User: How can a binder grip a surface that mixes charged helices with hydrophobic side chains and a strand's polar backbone? The target is a bacterial acylphosphatase, and the binder is a nanobody.

Target sequence: MAVKSYKAVIKGIVQGVNFRNFTKLEADRIGIKGYVRNTADGHVEAFLEGEEDLIREIVSIVHTGPLHSTVNEVKLYEQKNLSNFKDFKVIR

Starting nanobody: QLQLVESGGGLVQAGGSLRLSCTASGSTFFMGWFRQGPGKEREFVAVILVGSGRTYYVDSVKGRFTISRDNAKNTLYLQMNSLKSEDTAVYYCAAVRSFFDQKLYWGKGTRVTVSS

The two are predicted to dock like this:
């Protein structure tokens, strides 16, 4: 099982709806490392590092979203190198 | 493209049961149920993860609703028991085709009305 690193750009009604805390909760539960932040253009960006099956799980779960959110699309970008995150953090 | 067709909605008395179905025209990575009640936002209800088989529910339906999937038929089910008036909504099936195509596809919905 290979450790992979992805950038996920989560599009929809995702800012101001507690989406970052939702993502951290699910990442911690699953065992995904990385971080999540709001972007200036109104999206949520998450860096997801972990075993491929766990990444597939967190990517599926972000579509459920917290109350008041709508996720229309998630764009995924595989990262060439691992960042070796130690935990999962909410950042700005 | 992915097509999703829901069925099984109807009028039911409080405390009753209904079973919803959603058939997909092809393979899916993620399938789930959402609902929109009168004058309300669409909200998450339940999802089953195709790979792991894990299920997730909104708190208001836990213990009453059960999501399941028949992989051979590309069909998603929602067994709804102990129905309450607040469960009245149009129920929508939603799906993602694959890990590499994360666009969410929606069915046209099936109406559930719970009367007292």
């Amino acid at each position: 099982m290979a450790v992979k690193s992805y950038k996920a750009v989560i599009k929809g009604i995702v800012q101001g709806v507690n989406f970052r805390n939702f993502t951290k909760l699910e990442a911690d539960r699953i065992g995904i490392k990385g971080y999540v932040r709001n972007t200036a253009d109104g999206h949520v960006e998450a860096f997801l590092e972990g075993e491929e099956d766990l990444i597939r799980e967190i990517v599926s779960i972000v579509h459920t979203g917290p109350l008041h959110s709508t996720v229309n699309e998630v764009k995924l970008y595989e990262q060439k190198n691992l960042s070796n995150f130690k935990d999962f953090k909410v950042i700005r | 493209q992915l097509q999703l067709v829901e069925s099984g909605g109807g009028l039911v008395q409080a405390g009753g049961s209904l079973r919803l179905s959603c058939t997909a025209s092809g393979s899916t990575f993620f399938m789930g149920w959402f609902r929109q009640g009168p004058g309300k936002e669409r909200e998450f209800v339940a999802v089953i993860l195709v790979g792991s088989g894990r299920t997730y529910y909104v708190d208001s339906v836990k213990g009453r609703f059960t999501i399941s999937r028949d992989n051979a038929k590309n069909t998603l089910y929602l067994q709804m028991n102990s129905l309450k008036s607040e469960d009245t909504a149009v129920y929508y099936c939603a799906a993602v085709r694959s890990f590499f195509d994360q666009k969410l596809y929606w069915g046209k919905g099936t109406r559930v009305t719970v009367s007292s």

Advisor: It has to cover nonpolar patches while finding partners for any polar groups it takes out of water. At the start, binder Phe99 lies against target Tyr6, Ile55, Arg56, Val59 and Leu76. Binder Phe29 and Phe30 flank target Ser60, and binder Arg54 forms a salt bridge with target Glu57.

All structures and outcomes here are computed predictions, not measurements. Numbering runs sequentially along each chain, with no antibody scheme. Each variant is compared with the parent sequence, meaning the best design so far.

User: L49R, F99M and Q102I: keep or toss, binding-wise?

Advisor: Toss; predicted binding is far worse. In the parent sequence, Leu49 touches target Glu57 and Ile61, Phe99 covers its largely hydrophobic patch, and Gln102 hydrogen-bonds to target His63. The variant has no reliable placement on the target, so its contacts are unknown and no single replacement can be blamed.

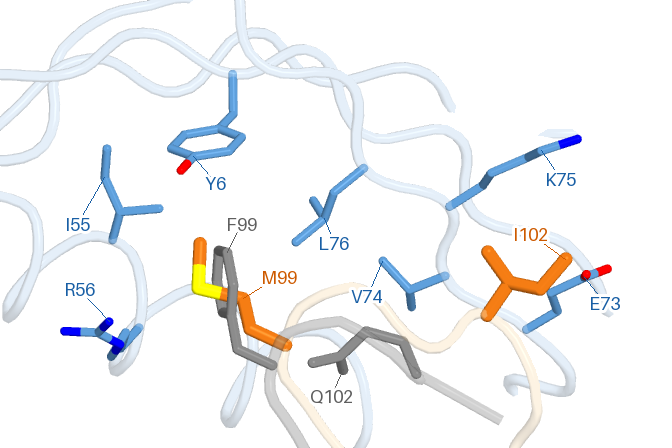
F99M and Q102I, with old side chains gray, new ones orange and target residues blue, including Tyr6, Ile55, Val74 and Leu76. Here and below, any dashes link polar atoms that lie close in one sampled model; the text goes by what most predictions agree on, which may be fewer bonds.

User: Does F100V with L104R favour or disfavour binding?

Advisor: It favours predicted binding, and this variant becomes the parent sequence. Binder Leu104 only grazes the target, whereas Arg104 rests against target His63 and Val71 and hydrogen-bonds to their backbones. Binder position 100 has no lasting contact either way, and binder Glu41 loses its hold on target His68. The new hydrogen bonds plausibly help, though the replacements are not separated here.

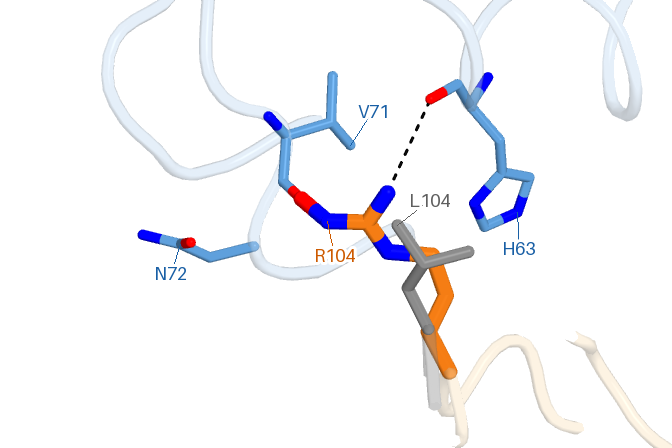
L104R beside target His63, Val71 and Asn72.

User: Does the variant with R54L, Y56R and F99R bind less well than the parent sequence?

Advisor: Yes, far less well in the prediction, and no dependable complex emerges. It gives up binder Arg54, which pairs with target Glu57, and binder Tyr56, which hydrogen-bonds to target Arg29 and Glu57. It also puts a charge where binder Phe99 meets hydrophobic residues. Any of these could contribute.

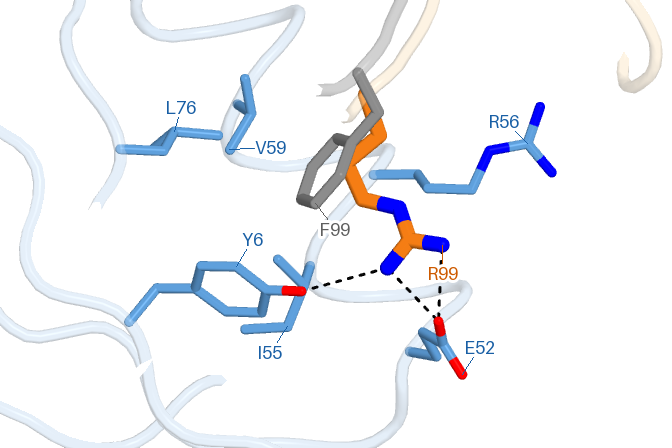
F99R among target Tyr6, Ile55, Arg56, Val59 and Leu76.

User: Suppose L49M, G51E and Q102G are introduced. What happens to binding?

Advisor: It is predicted to improve, and all three join the parent sequence. Binder Met49 keeps leucine's contact with target Glu57 and adds Ser60. Binder Glu51 forms a salt bridge with target Arg56, where glycine has no steady partner.

Binder Gly102 gives up glutamine's contacts but makes a backbone-to-backbone hydrogen bond with target Val74, and binder Val100 gains another with target Leu76. Removing a side chain may let the loop lie closer along the target strand, although the credit could be shared.

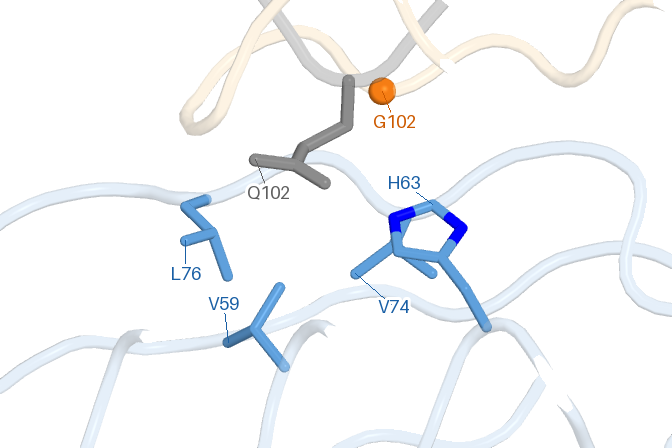
Q102G near target Val59, His63, Val74 and Leu76.

User: F29S, M49Q and E51S: keep or toss?

Advisor: Toss; modelled binding worsens. Binder Ser29 loses the ring's contacts with target Arg56 and Val59, and binder Ser51 loses the salt bridge. Binder Gln49 touches target Arg56 instead of Glu57 and Ser60. New contacts elsewhere, including binder Phe30 on target Val59, apparently fail to compensate.

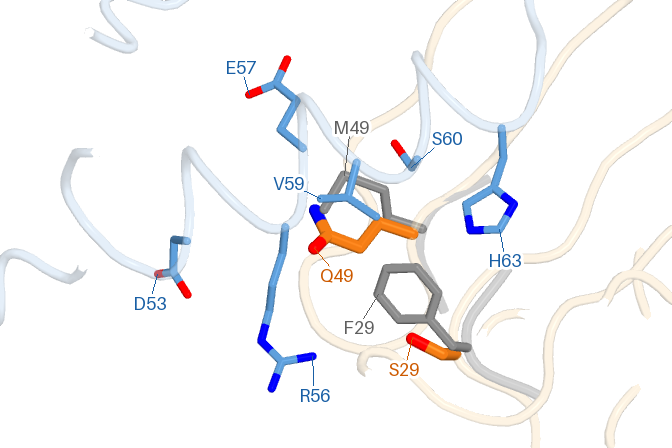
M49Q and F29S with target Arg56, Glu57, Val59 and Ser60.

User: Comment on whether F30A with V47N favours binding.

Advisor: It does in the prediction, so both are carried forward. Binder Phe30 covers target Ser60, His63 and Thr64, while Ala30 merely brushes Ser60. Binder Asn47 touches target Thr64, as valine does. Elsewhere, binder Tyr56 gains packing and a hydrogen bond with target Glu26, and binder Arg104 regains packing on target His63. Shedding a bulky ring may let these residues settle better.

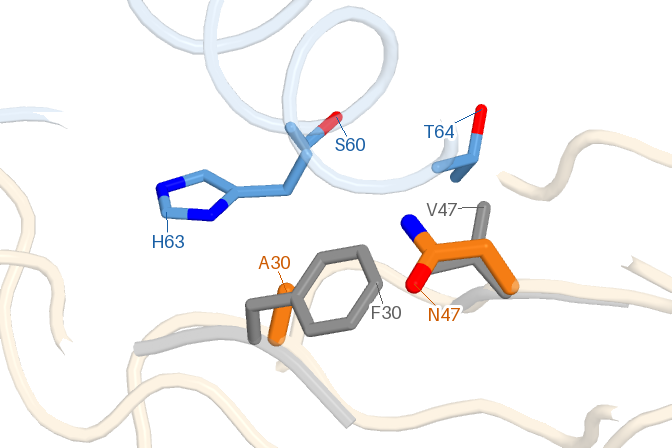
F30A and V47N beside target Ser60, His63 and Thr64.

User: Does a variant with F29Y and G102Y bind less well?

Advisor: Yes, predicted binding is much weaker, with no trustworthy pose. Tyrosine adds a hydroxyl where binder Phe29 meets target Arg56, Val59 and Ser60, and a whole ring where binder Gly102 pairs with the backbone of target Val74. Crowding at either place is possible.

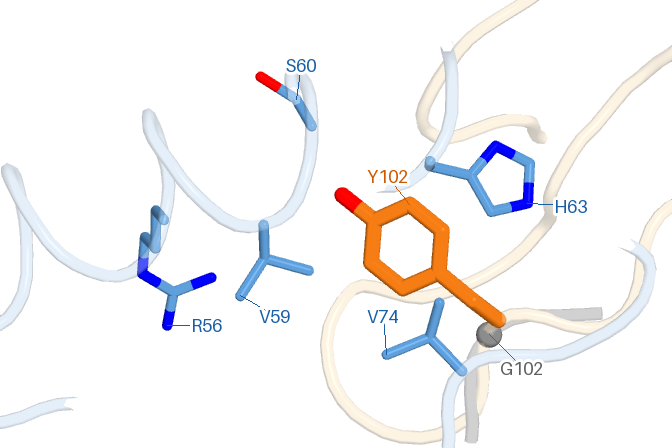
G102Y near target Val59, His63 and Val74.

User: Suppose F29S is introduced alone. What happens?

Advisor: Binding is expected to weaken sharply, and the binder's position becomes uncertain. Serine is probably too small and polar to replace a ring spread across target Arg56, Val59 and Ser60. The earlier variant containing F29S suffers less, perhaps because it still has binder Phe30 to cover target Val59.

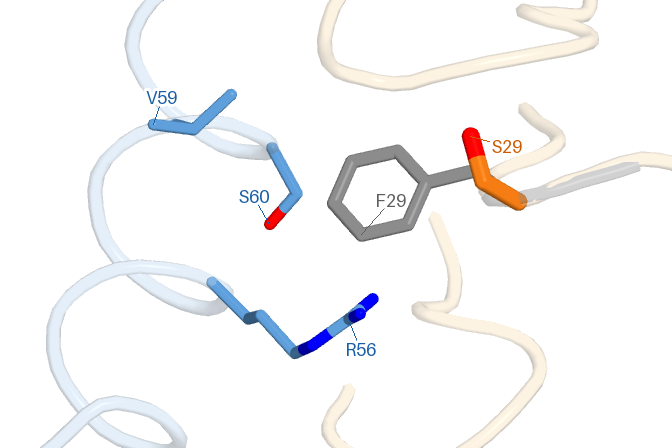
F29S laid onto the parent sequence's pose, with target Arg56, Val59 and Ser60.

User: F29I and D101N: keep or toss?

Advisor: Toss; computed binding is far worse. A branched side chain replaces the flat ring of binder Phe29, while Asn101 removes a binder negative charge near target Glu73. Without a credible pose, this variant alone cannot say which matters.

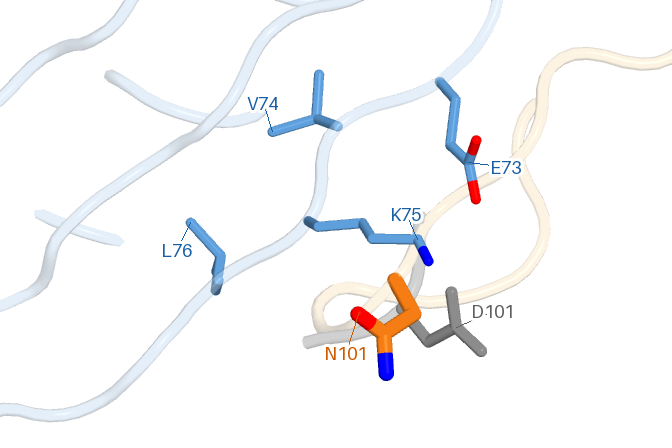
D101N beside target Glu73, Val74, Lys75 and Leu76.

User: Do V96L and V100W favour or disfavour binding?

Advisor: Neither; predicted binding is about the same, and the parent sequence stays. Binder Leu96 adds target Ser60 to its His63 contact. Binder Trp100 reaches target Tyr6 and still touches Leu76, but loses the backbone hydrogen bond there. Some packing disappears elsewhere, including binder Phe29 on target Val59, so gains and losses may cancel.

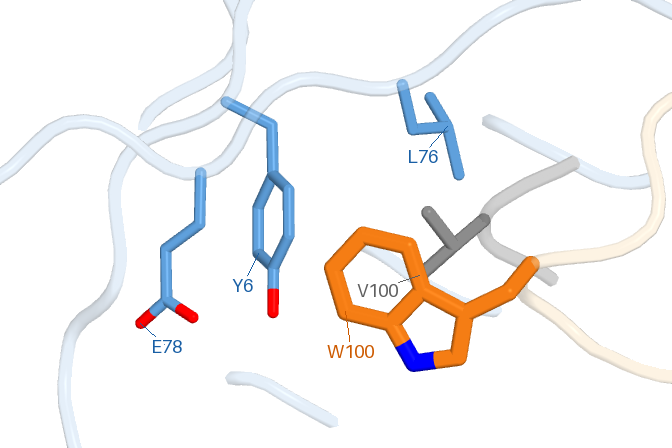
V100W with target Tyr6, Leu76 and Glu78.

User: Does D101N alone bind less well than the parent sequence?

Advisor: No, it is predicted to bind better, and it becomes the parent sequence. Binder Asp101 sits near target Glu73, and both are negative. Asparagine is similar in size but neutral, and only skims target Val74 and Lys75, so relief of repulsion is the likely benefit. This also points to F29I as the trouble in the earlier pair.

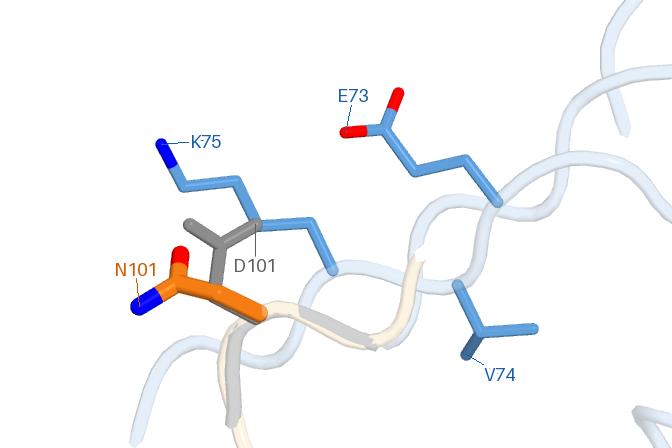
D101N near target Glu73, Val74 and Lys75.

User: What happens to binding if F29M is introduced?

Advisor: It is predicted to fall steeply, leaving no well-defined complex. Methionine is hydrophobic, but flexible and without a flat face. The target surface at Arg56, Val59 and Ser60 seems to need phenylalanine's shape as well as its nonpolar character.

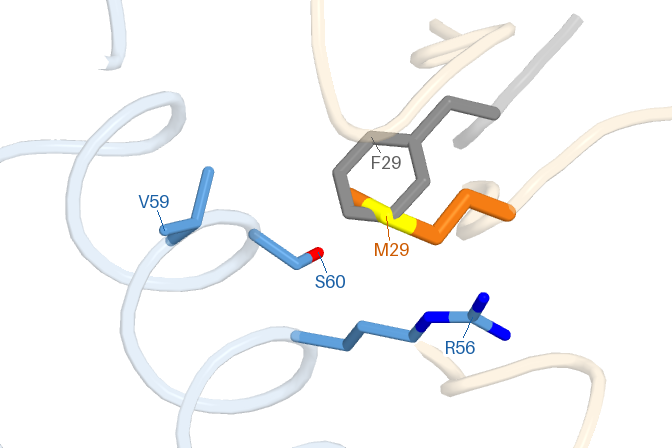
F29M against target Arg56, Val59 and Ser60.

User: Y56F with N101E: keep or toss?

Advisor: Toss; modelled binding worsens greatly. Binder Phe56 still lies against target Glu26 and Ile61 but lacks the hydroxyl that bonds to Glu26. Binder Glu101 gains a salt bridge with target Lys75, yet brings negative charge back near target Glu73. The lost hydrogen bond, the repulsion or both may outweigh that bridge.

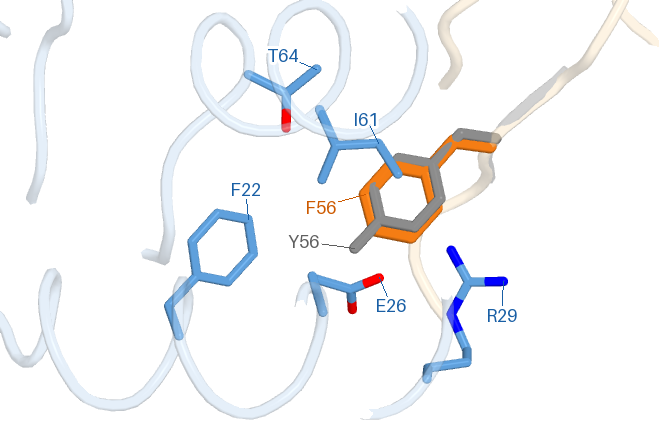
Y56F among target Phe22, Glu26, Arg29 and Ile61.

User: Is binding favoured or disfavoured by A30Y with G102N?

Advisor: Strongly disfavoured in the prediction, with no convincing placement. Binder Ala30 scarcely reaches target Ser60, and binder Gly102 bonds to the backbone of target Val74. Both replacements add bulk, which may obstruct that close approach, but their effects cannot be separated.

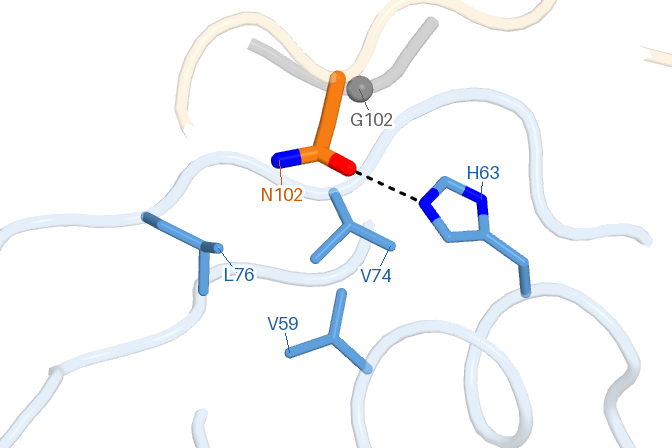
G102N near target Val59, His63, Val74 and Leu76.

User: Does the Y56D variant bind less well?

Advisor: Yes, its computed binding is far poorer. Binder Tyr56 touches target Glu26 and Ile61 and hydrogen-bonds to Glu26, whereas aspartate hardly reaches Ile61. A short, negative side chain is probably a poor match for that glutamate. Binder Arg54 also ends up near the like-charged target Arg29, and a new hydrogen bond from binder Asn47 to target Ser60 brings no rescue.

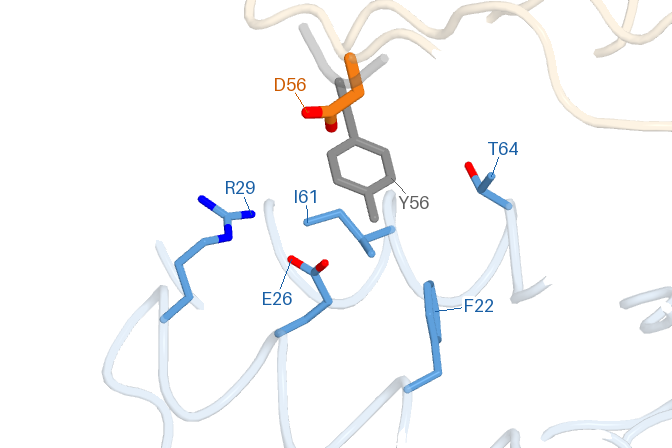
Y56D with target Phe22, Glu26, Arg29 and Ile61.

User: Suppose N47L and F99R go in together. What follows?

Advisor: Predicted binding weakens greatly, and the pose is unresolved. Binder Asn47 touches target Thr64, and leucine's effect there is unknown. Arginine at binder position 99 would bring positive charge into a hydrophobic patch beside target Arg56. That makes it a reasonable suspect, although Phe99 is never replaced alone.

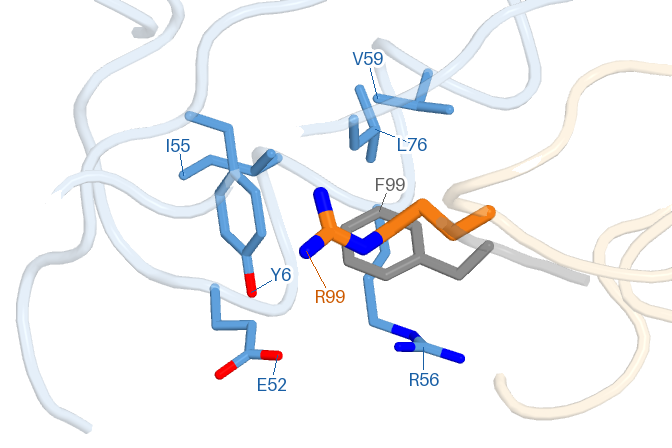
F99R laid onto the parent sequence's pose, with target Tyr6, Ile55, Arg56, Val59 and Leu76.

User: R104L: keep or toss?

Advisor: Toss; predicted binding worsens. Binder Leu104 keeps the packing on target His63 and the backbone pairing with target Asn72. It loses arginine's packing on Asn72 and its hydrogen bond to the His63 backbone, and new hydrogen bonds elsewhere do not make up for this. A long side chain that donates hydrogen bonds seems useful here.

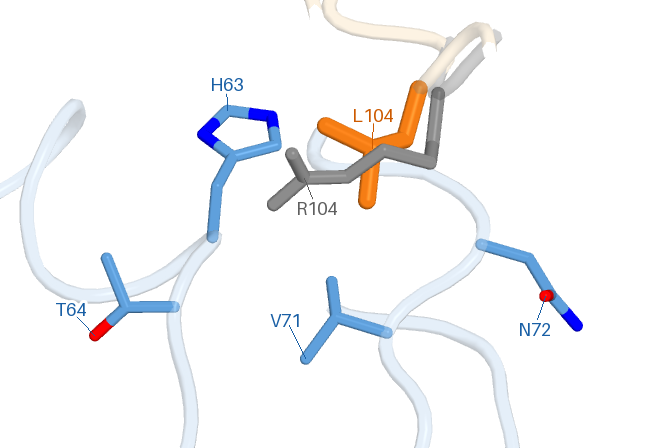
R104L beside target His63, Thr64, Val71 and Asn72.

User: Does V96T favour or disfavour binding?

Advisor: It strongly disfavours modelled binding. Valine and threonine both touch target His63, so the contacts do not explain the drop. One possibility is that swapping a methyl for a hydroxyl buries a polar group without a partner.

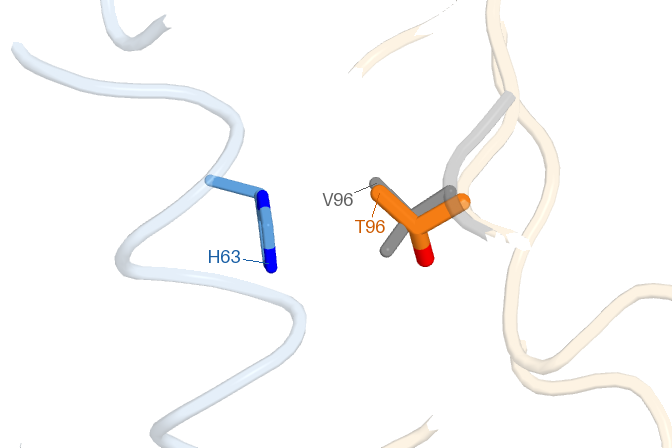
V96T next to target His63.

User: Which design is best overall?

Advisor: The one carrying F30A, V47N, L49M, G51E, F100V, D101N, Q102G and L104R. Its interface is confidently modelled, and its predicted binding is far better than the starting nanobody's.

Final sequence: QLQLVESGGGLVQAGGSLRLSCTASGSTFAMGWFRQGPGKEREFVANIMVESGRTYYVDSVKGRFTISRDNAKNTLYLQMNSLKSEDTAVYYCAAVRSFVNGKRYWGKGTRVTVSS

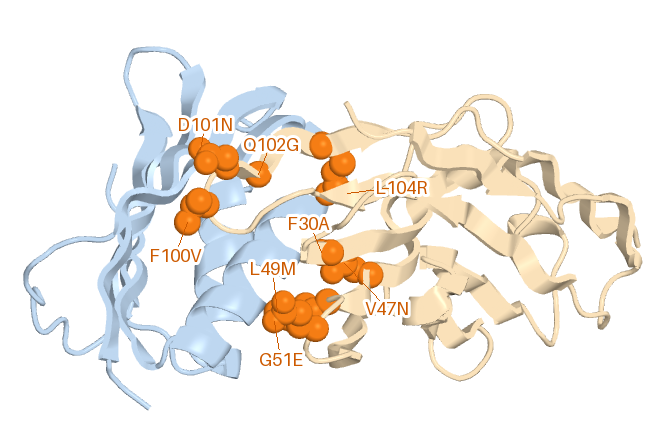
The whole final complex, with the target pale blue, the binder pale orange and side chains that differ from the start as orange spheres.

User: What does this target want from a binder?

Advisor: The predictions favour rings at three binder positions: Phe29 over target Arg56, Val59 and Ser60, Tyr56 on target Ile61 with a hydrogen bond to Glu26, and Phe99 in the patch around target Tyr6 and Leu76. Beside target His63, they favour nonpolar Val96 and hydrogen-bonding Arg104 in the binder.

They also favour backbone pairing of binder positions 100, 102 and 104 with target Leu76, Val74 and Asn72, with glycine at 102 and neutral asparagine at 101. Binder Met49 and Arg54 meet target Glu57. Support for binder Ala30, Asn47, Met49, Glu51, Arg54, Phe99 and Gly102 comes only from combined replacements, so it is less certain.

The predictions argue against replacing the three rings, placing negative charge near target Glu26 or Glu73, making binder position 96 polar and, more tentatively, adding bulk at binder positions 30 and 102.